# Designing a Minibinder Against a Transport-Associated Protein

The target is a transport-associated protein from Acidobacteriota, and the sequence shown may be only one domain of it.

Target sequence: MLPYYGVFDNLAFSINGSSVTLYGQVVRPTTRSDAEHAVKRIPGITRVVNNIRVLPLSRIDDSIRNQTYRSIARTGGLYRYLQGTNPSIHIVVDRGHVTLEGIVSGRGDRTLAYVAANQVPGVFSVTNNLRVNGESELR

Starting binder, 79 residues: MTLEEELAWVEEQIPLQEQAIRSKEHALEVIKKDIDEMSDKKKKKDFKKQYIMLLIAHAFAIVILKNLKREHEELLAAQ

The predicted pose of the binder on its target:
């Protein structure tokens, strides 16, 4: 699972009984198929519905992905969230629309990531889905 | 590229660029609120730097929209 789940992919699932539904957005088609095969091998799973979308690669979105990565990485110590084989921040780009997914350790980090993505040329919107680890939501 | 194709492209780009400006305005509001509530002076200085950088990005986005709207008017007049 780890080699095909990068900072530019987002994978999620839901379980209903022995049925699993996969969601998310990935850059490569092989990541979509590999995710399905990995879940099918789990004992007790009888059905897998694969709703993962493969985002078309474009030079414009490639540039936005790389610039967003660099903008976040150089901001306020945030590079620690982008390192390793299981980064904590995931950057999804679709035709200039950026979505940030994952978990950060403080509200300041969430704000800085949002601002850093909004600084990137060609970005039309930023959806900030970052959650703050261990924090109560409304209170 | 034909006149009709250029017009269609500009008409598609204008609402996308307006969305980009709104996104930056919302991000400016969010970071300003964080700055106003912040007591750590070193961290606050870092946030203010990011706020200024976003102000510049916002100003550039406004110039781009003005240029698109001017191009739109010129294309309509050429019809």
């Amino acid at each position: 699972m780890l080699p095909y789940y990068g900072v530019f992919d987002n994978l999620a699932f839901s379980i209903n009984g022995s049925s699993v539904t996969l969601y998310g957005q990935v850059v490569r088609p092989t990541t979509r198929s590999d995710a399905e095969h990995a879940v099918k091998r789990i004992p007790g799973i009888t059905r897998v519905v694969n709703n993962i979308r493969v985002l078309p690669l474009s030079r414009i979105d490639d540039s936005i992905r790389n610039q967003t990565y660099r903008s976040i990485a150089r901001t306020g110590g945030l590079y620690r969230y982008l390192q390793g084989t299981n980064p904590s921040i995931h950057i999804v780009v679709d035709r200039g629309h950026v979505t940030l997914e994952g978990i950060v350790s403080g509200r300041g980090d969430r704000t800085l990531a949002y601002v850093a993505a909004n600084q990137v040329p060609g970005v039309f919107s930023v959806t900030n889905n970052l959650r703050v680890n261990g924090e109560s939501e409304l209170r | 590229m034909t006149l009709e194709e250029e017009l269609a492209w500009v008409e598609e780009q204008i609402p996308l660029q307006e969305q980009a400006i709104r996104s930056k305005e919302h991000a400016l509001e969010v970071i300003k609120k964080d700055i106003d509530e912040m007591s750590d002076k070193k961290k606050k200085k870092d946030f203010k730097k990011q706020y200024i950088m976003l102000l510049i990005a916002h100003a550039f986005a406004i110039v781009i929209l003005k240029n698109l709207k001017r191009e739109h008017e010129e294309l309509l007049a050429a019809q």

Every structure here is a model, and every effect on binding is an estimate computed from such models; none of it has been tested by experiment.

## Helix 1 beside Tyr114, and the far part of helix 2

The first design carried one edit to the starting binder, H26D. His26 sits on the binder's helix 1, where it lay against the target's Tyr114 and hydrogen-bonded to it. With aspartate there, computed binding went up, and the edit was carried forward. Asp26 itself made very little contact with Tyr114, but the binder's Val30 now rested against that ring. Perhaps the smaller side chain left room for Val30 to do so, a greasy contact in place of a polar one.

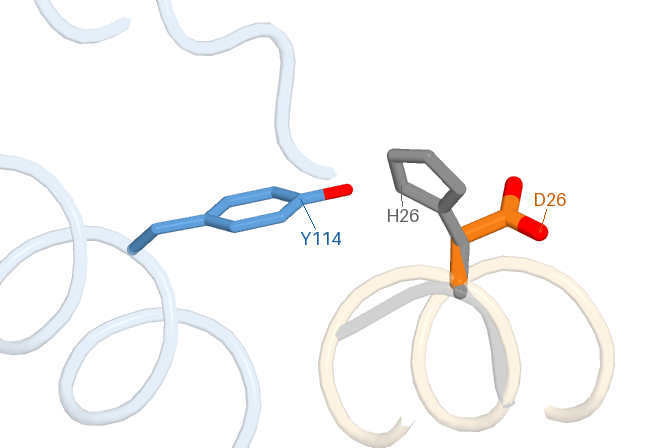
Close-up of H26D, with the old side chain in gray, the new one in orange and the target's Tyr114 in blue. Throughout, dashed lines are the polar contacts of just the one model drawn; the description keeps to bonds found in a majority of the models.

The next design took V63I, on the binder's helix 2. Val63 had no steady contact with the target, and the edit adds just one carbon to a greasy side chain. Computed binding went down by a large margin, so the best design so far was kept. The modeling gave no dependable placement for this variant, and so no new contacts can be read. Since Val63 did not touch the target beforehand, the contacts do not explain the drop.

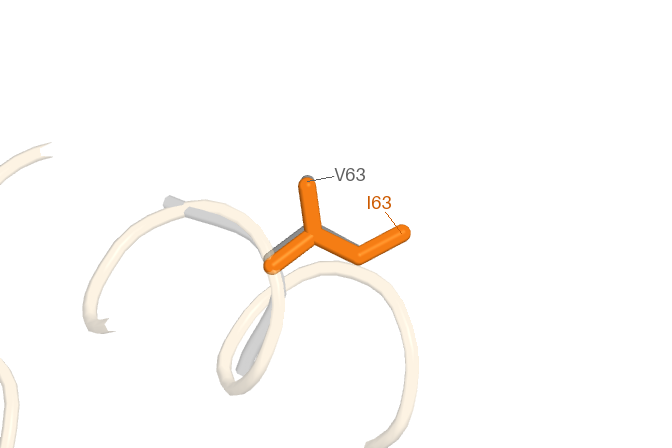
Close-up of V63I, with the variant laid onto the earlier design's pose and no target residue close enough to be drawn.

## The Phe124 end of helix 1

L16Y changed a residue near the start of the binder's interface. Leu16, on helix 1, rested against the target's Phe124, one greasy side chain against another. Tyrosine is larger, aromatic, and carries a polar hydroxyl. The model responded strongly: computed binding went far down, and Leu16 stayed. Again the binder had no reliable placement, so what Tyr16 would touch is unknown. A likely reason is that the space beside Phe124 suits leucine's size better than a bulkier ring.

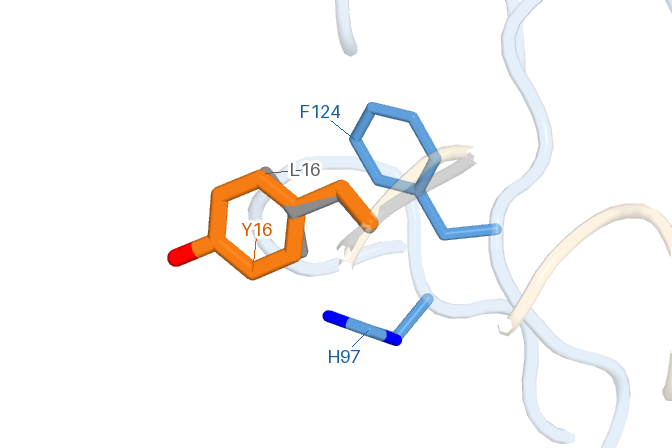
Close-up of L16Y, with the variant laid onto the earlier design's pose and the target's His97 and Phe124 drawn.

Two neighbors on helix 1 changed together in the following design, Q19E and A20I. Gln19 lay against the target's Ser125. Ala20 sat against Phe124, and its backbone hydrogen-bonded to the backbone of that same target residue. Computed binding went down, and neither edit was kept. The variant could not be placed with confidence, so its contacts are not known. Isoleucine may be too bulky for a spot where the two backbones come so close, but Q19E also added a negative charge, and this design cannot separate the two effects.

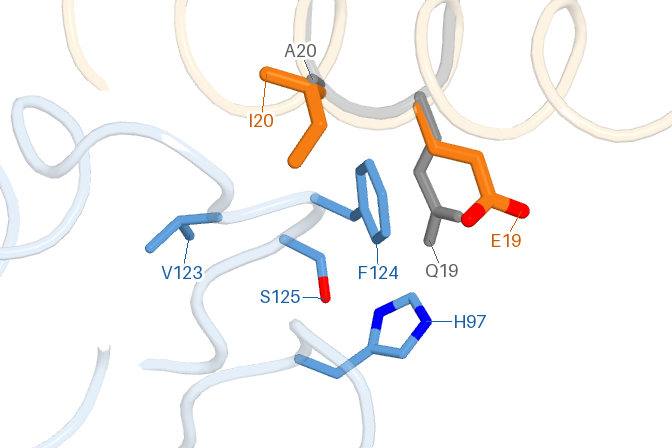
Close-up of Q19E and A20I, with the variant laid onto the earlier design's pose and the target's His97, Val123, Phe124 and Ser125 drawn.

## The start of helix 2, near Gly76 and Gly108

D46Y replaced a small, negatively charged residue at the start of the binder's helix 2 with a large aromatic one. Asp46 had no steady contact with the target. After the edit, computed binding went up, and Tyr46 became part of the best design so far. The new side chain covered the target's Gly76 and Leu112 and hydrogen-bonded to the backbone of Gly76. There was a cost nearby: the binder's Gln50 lost its contact with Thr75 and its hydrogen bond to Gln119. Tyrosine probably suits this place because it offers both a greasy ring for Leu112 and a polar group for the exposed backbone.

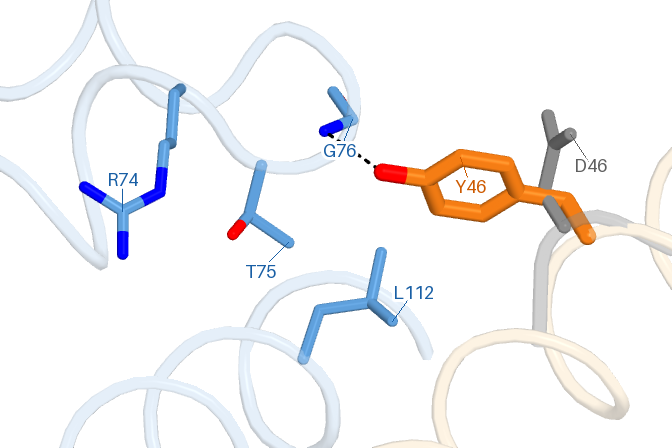
Close-up of D46Y, with the target's Arg74, Thr75, Gly76 and Leu112 drawn.

One position along, F47Y added a single hydroxyl group to a ring already in the interface. Phe47 lay across the target's Gly108, Thr111 and Leu112. This time computed binding went down, and phenylalanine was retained. Tyr47 kept its contact with Gly108 and Leu112 and even gained a hydrogen bond to the backbone of Gly108, but it lost Thr111. The likely lesson is that a polar group in a mostly greasy contact can cost more than its new hydrogen bond returns.

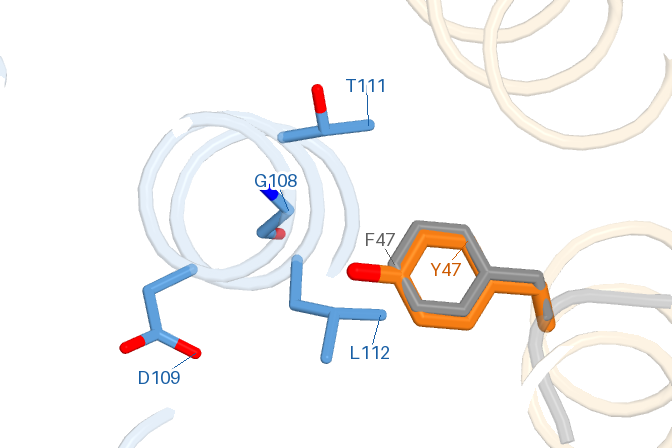
Close-up of F47Y, with the target's Gly108, Asp109, Thr111 and Leu112 drawn.

The next design joined two distant edits, Q19M on helix 1 and F47K on helix 2. In the best design so far, Gln19 touched the target's Ser125, while Phe47 covered Gly108, Thr111 and Leu112. Computed binding was essentially unchanged, and the pair was not adopted. The model had put the binder in a different pose, in which neither Met19 nor Lys47 held a steady contact with the target. The result therefore says little about how methionine or lysine would behave at the original site. Lysine, being charged, probably could not replace the greasy contact of Phe47 there.

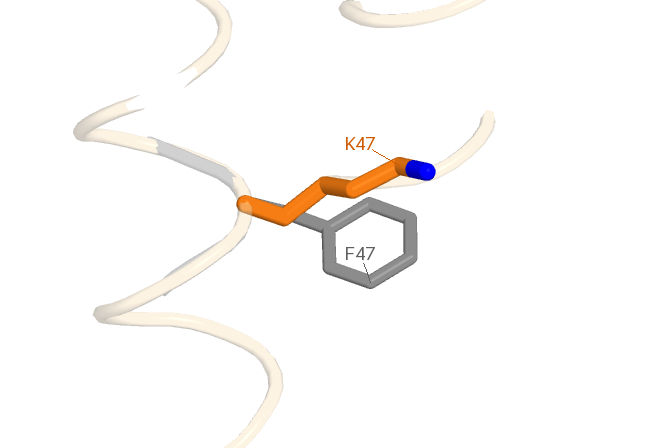
Close-up of F47K, with the old binder laid onto the new pose and no target residue close enough to be drawn.

## Helix 2 positions away from the target

L65K exchanged a greasy residue for a positively charged one on the binder's helix 2. Leu65 had no steady contact with the target. Computed binding stayed about level, and the best design so far was left as it was. Lys65 made no steady contact either, which fits the result: a change of charge this far from the target had little to act on.

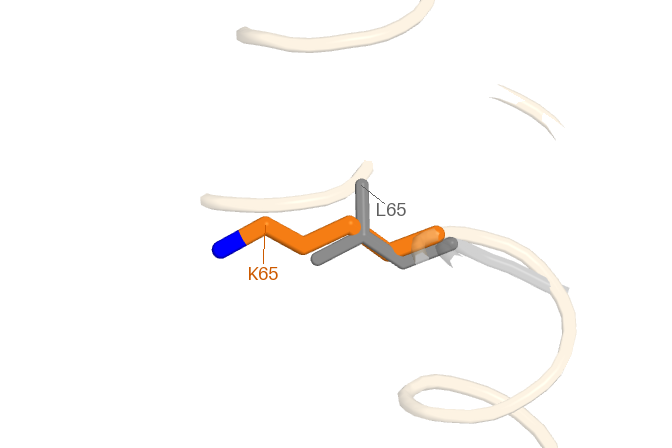
Close-up of L65K, with no target residue close enough to be drawn.

Another design paired K48E with H58Y, both on helix 2 and both at positions without steady target contact. The first edit reverses a charge; the second swaps one ring for a larger one. No real change in computed binding followed, and neither edit was carried forward. Glu48 and Tyr58 also stayed clear of the target. Their distance from it is the simplest explanation, although a pair of edits could hide two small effects that cancel.

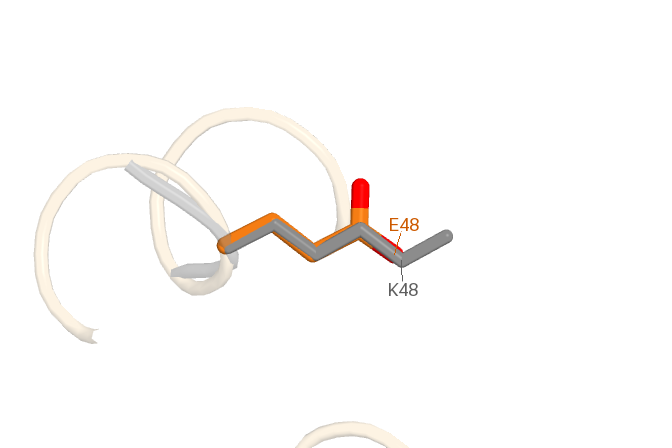
Close-up of K48E, with no target residue close enough to be drawn.

## The middle of both helices

V30I returned to helix 1, where the binder's Val30 lay against the target's Thr111 and Tyr114. Isoleucine has the same branched, greasy character with one more carbon. Computed binding went down, and valine was kept. Ile30 still touched Tyr114 but no longer Thr111. Two other binder residues, Asp34 and Glu37, also lost their salt bridges with the target's Arg107. Possibly the extra bulk disturbed a close fit, and the charged pairs nearby suffered with it.

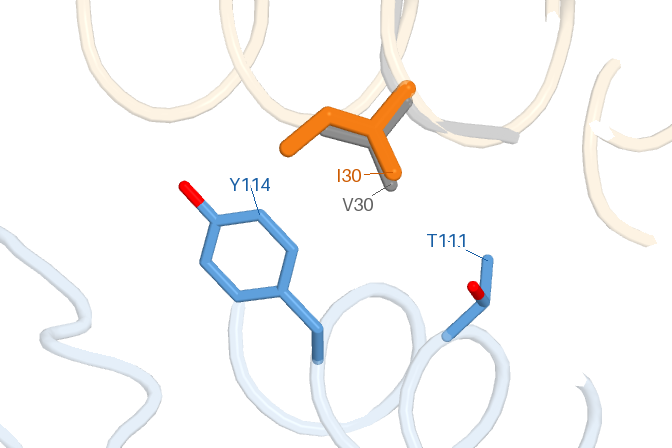
Close-up of V30I, with the target's Thr111 and Tyr114 drawn.

M53K changed a residue on helix 2. The binder's Met53 lay against the target's Gln119, a greasy side chain beside a polar one. With lysine in its place, computed binding went up, and the edit joined the best design so far. Lys53 made only slight contact with Gln119, so the gain did not come from a richer set of contacts. A plausible reading is that a charged side chain is more at ease than methionine in polar surroundings.

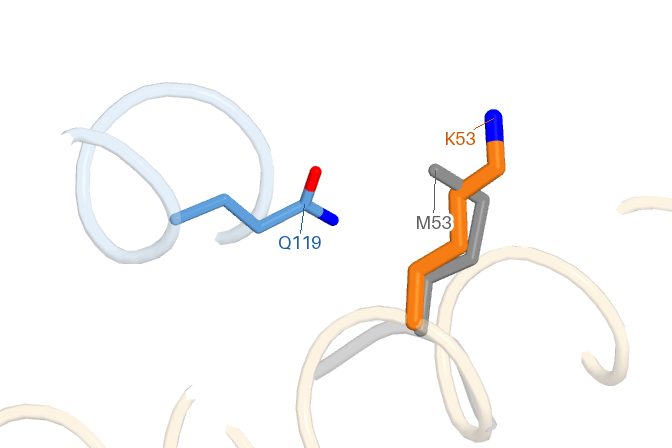
Close-up of M53K, with the target's Gln119 drawn.

K33E reversed the charge of a helix 1 residue that had no steady contact with the target. Computed binding held about steady, and Lys33 remained for the time being. Glu33 did not reach the target either. One contact was lost elsewhere, between the binder's Phe47 and the target's Thr111, without a visible penalty. With nothing from the target close by, the new charge probably had little direct influence.

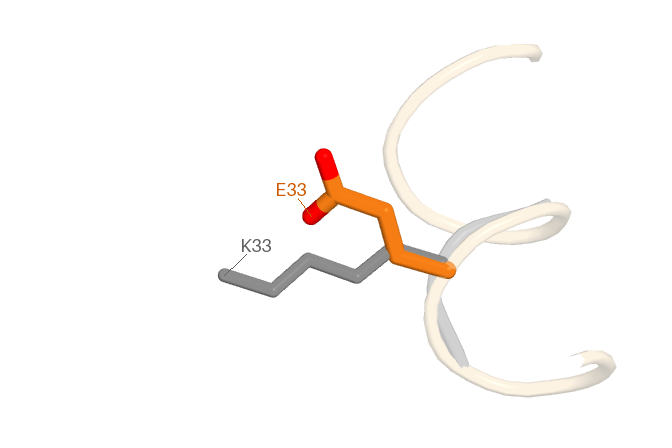
Close-up of K33E, with no target residue close enough to be drawn.

## Greasy contacts along both helices

Two helix 2 residues changed in the next design, F47Q and L54I. Phe47 covered the target's Gly108, Thr111 and Leu112, and Leu54 sat against Val115 and Asn118. Computed binding went down, and both original residues stayed. The binder was modeled in a different pose, where neither Gln47 nor Ile54 had a steady contact. Glutamine is polar and lacks the ring that covered Leu112, which may be part of the reason, but this design alone cannot divide the loss between the two edits.

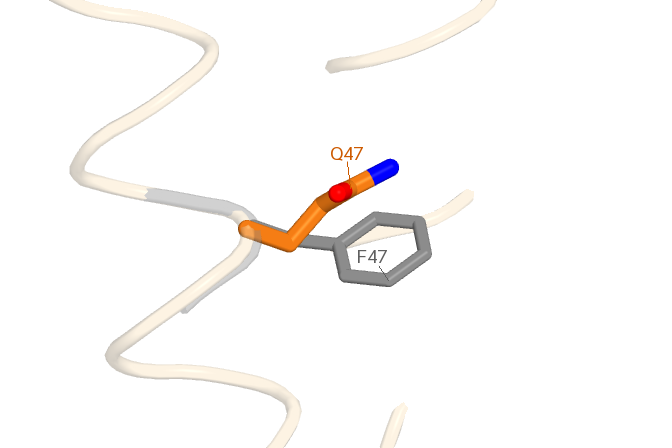
Close-up of F47Q, with the old binder laid onto the new pose and no target residue close enough to be drawn.

L54I was then modeled by itself, with Phe47 in place. Leucine and isoleucine contain the same atoms and differ only in where the side chain branches. Even so, computed binding went down sharply, and Leu54 was kept. No trustworthy placement emerged, so the contacts of Ile54 cannot be described. The spot between Val115 and Asn118 may depend on leucine's particular shape, since greasiness barely differs between the two.

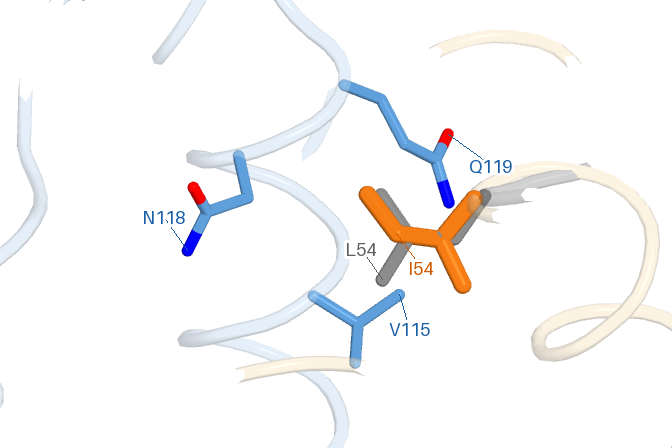
Close-up of L54I, with the target's Val115, Asn118 and Gln119 drawn.

At the other end of the interface, a design combined L16F and Q17I on helix 1. Leu16 rested against the target's Phe124, and Gln17 only grazed the same residue. The result was a large fall in computed binding, and neither edit was adopted. Once more the variant had no dependable placement. Phenylalanine, like the tyrosine modeled earlier at this position, is larger than leucine, so limited space is a reasonable guess; Q17I may have contributed too.

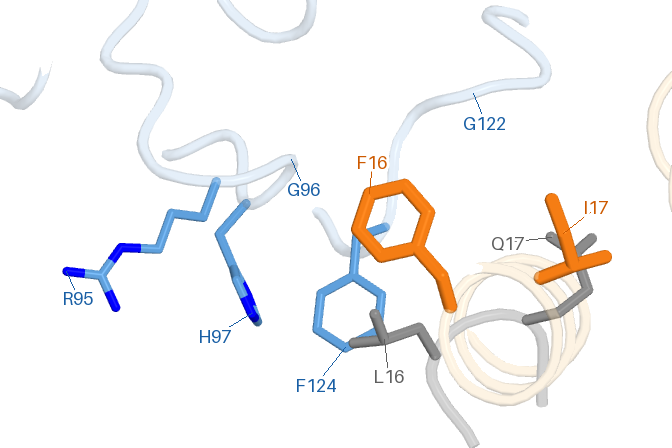
Close-up of L16F and Q17I, with the target's Arg95, Gly96, His97, Gly122 and Phe124 drawn.

F47Q appeared again, now together with Q50M. Phe47 had its usual contacts with Gly108, Thr111 and Leu112, and the binder's Gln50 also lay against Leu112. Computed binding went far down, leaving the best design so far as it was. The binder again shifted to a different pose, with no steady contact from Gln47 or Met50. Losing the greasy ring of Phe47 is a likely factor, though the share owed to Q50M is unknown.

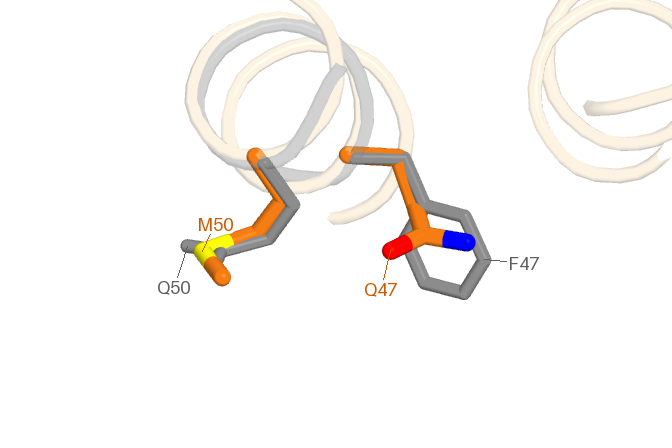
Close-up of F47Q and Q50M, with the old binder laid onto the new pose and no target residue close enough to be drawn.

## Outward positions and the Arg107 side

K33E also returned, this time beside I52K on helix 2. Neither Lys33 nor Ile52 had a steady contact with the target. Together the edits sent computed binding up, and both were carried forward. Neither Glu33 nor Lys52 gained a steady contact, so the interface does not explain the rise. Because K33E alone had made no real difference in the same background, the gain seems to depend on I52K, either by itself or in combination with Glu33.

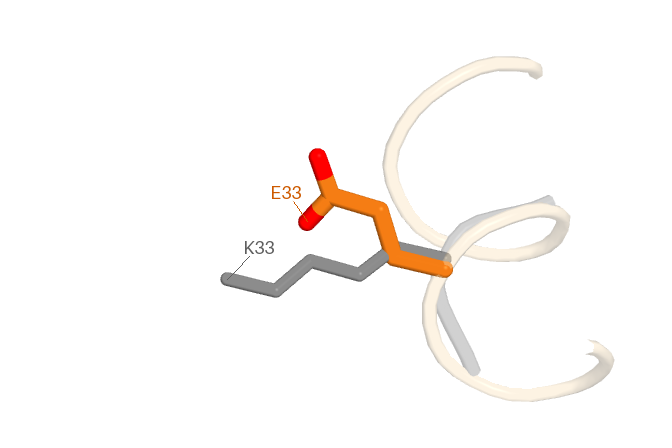
Close-up of K33E, with no target residue close enough to be drawn.

Q19N and E37L changed two helix 1 residues at once. Gln19 touched the target's Ser125, and Glu37 held a salt bridge with the target's Arg107. Computed binding went down, and both edits were dropped. Asn19 formed a hydrogen bond to the backbone of Phe124, but Leu37 made little more than passing contact with Arg107. Leucine has no charge to pair with arginine, which probably hurt, although the change at position 19 could also have played a part.

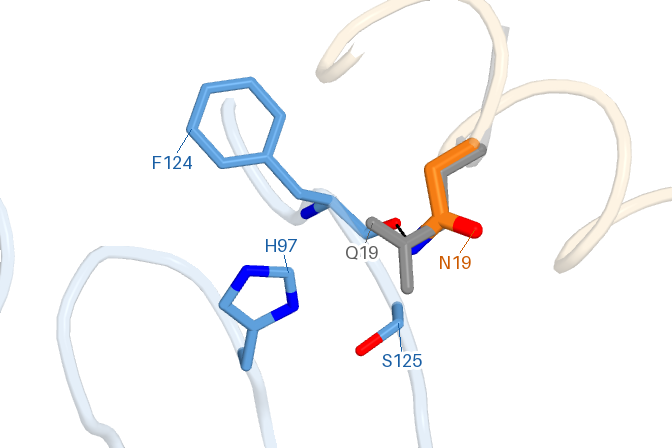
Close-up of Q19N, with the target's His97, Phe124 and Ser125 drawn.

The best design overall was therefore the one that carried H26D, K33E, D46Y, I52K and M53K. Its computed binding was far above that of the starting binder.

Best design: MTLEEELAWVEEQIPLQEQAIRSKEDALEVIKEDIDEMSDKKKKKYFKKQYKKLLIAHAFAIVILKNLKREHEELLAAQ

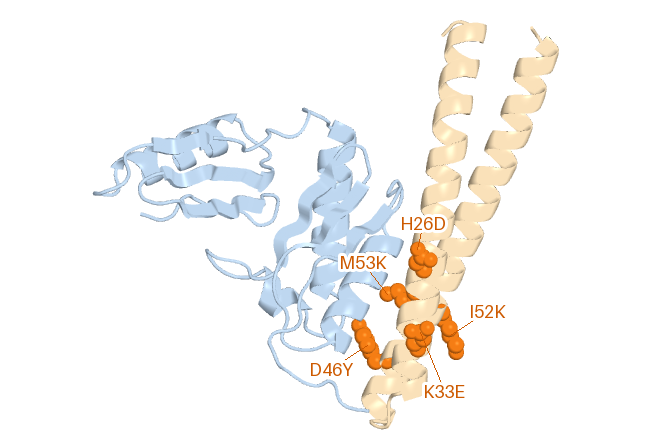
The whole final complex, with the target in pale blue, the binder in pale orange and the side chains that differ from the start as orange spheres.

## What this target wants from a binder

The predictions favor a helix 1 that fits closely against the target. Leu16 should stay leucine beside Phe124, since both designs with a larger ring there fell far, one of them with a second edit. Ala20, whose backbone bonds to that of Phe124, probably needs to stay small, though A20I was modeled only alongside Q19E. Gln19 is less settled, because its edits always came with others. Val30 is favored over isoleucine against Thr111 and Tyr114, and aspartate over histidine at position 26.

Polar and charged partners matter too. In the best design, Ser23 and Lys24 hydrogen-bond around Asn118, while Asp34 and Glu37 pair with Arg107. Keeping those negative charges is sensible, though E37L was never modeled alone.

On helix 2, the predictions favor tyrosine at 46, over Gly76 and Leu112, and a purely greasy ring at 47. F47Y alone lowered computed binding, and the polar replacements came with other edits and a different pose. Leu54 should remain leucine, as even isoleucine was costly.

Lysine is favored at 53, and at 52 when Glu33 is present. What to avoid is extra bulk in the close-fitting spots and polar groups in the greasy ones. Residues that do not touch the target still deserve care: L65K changed little, yet V63I was predicted to be very harmful, for reasons the contacts do not show.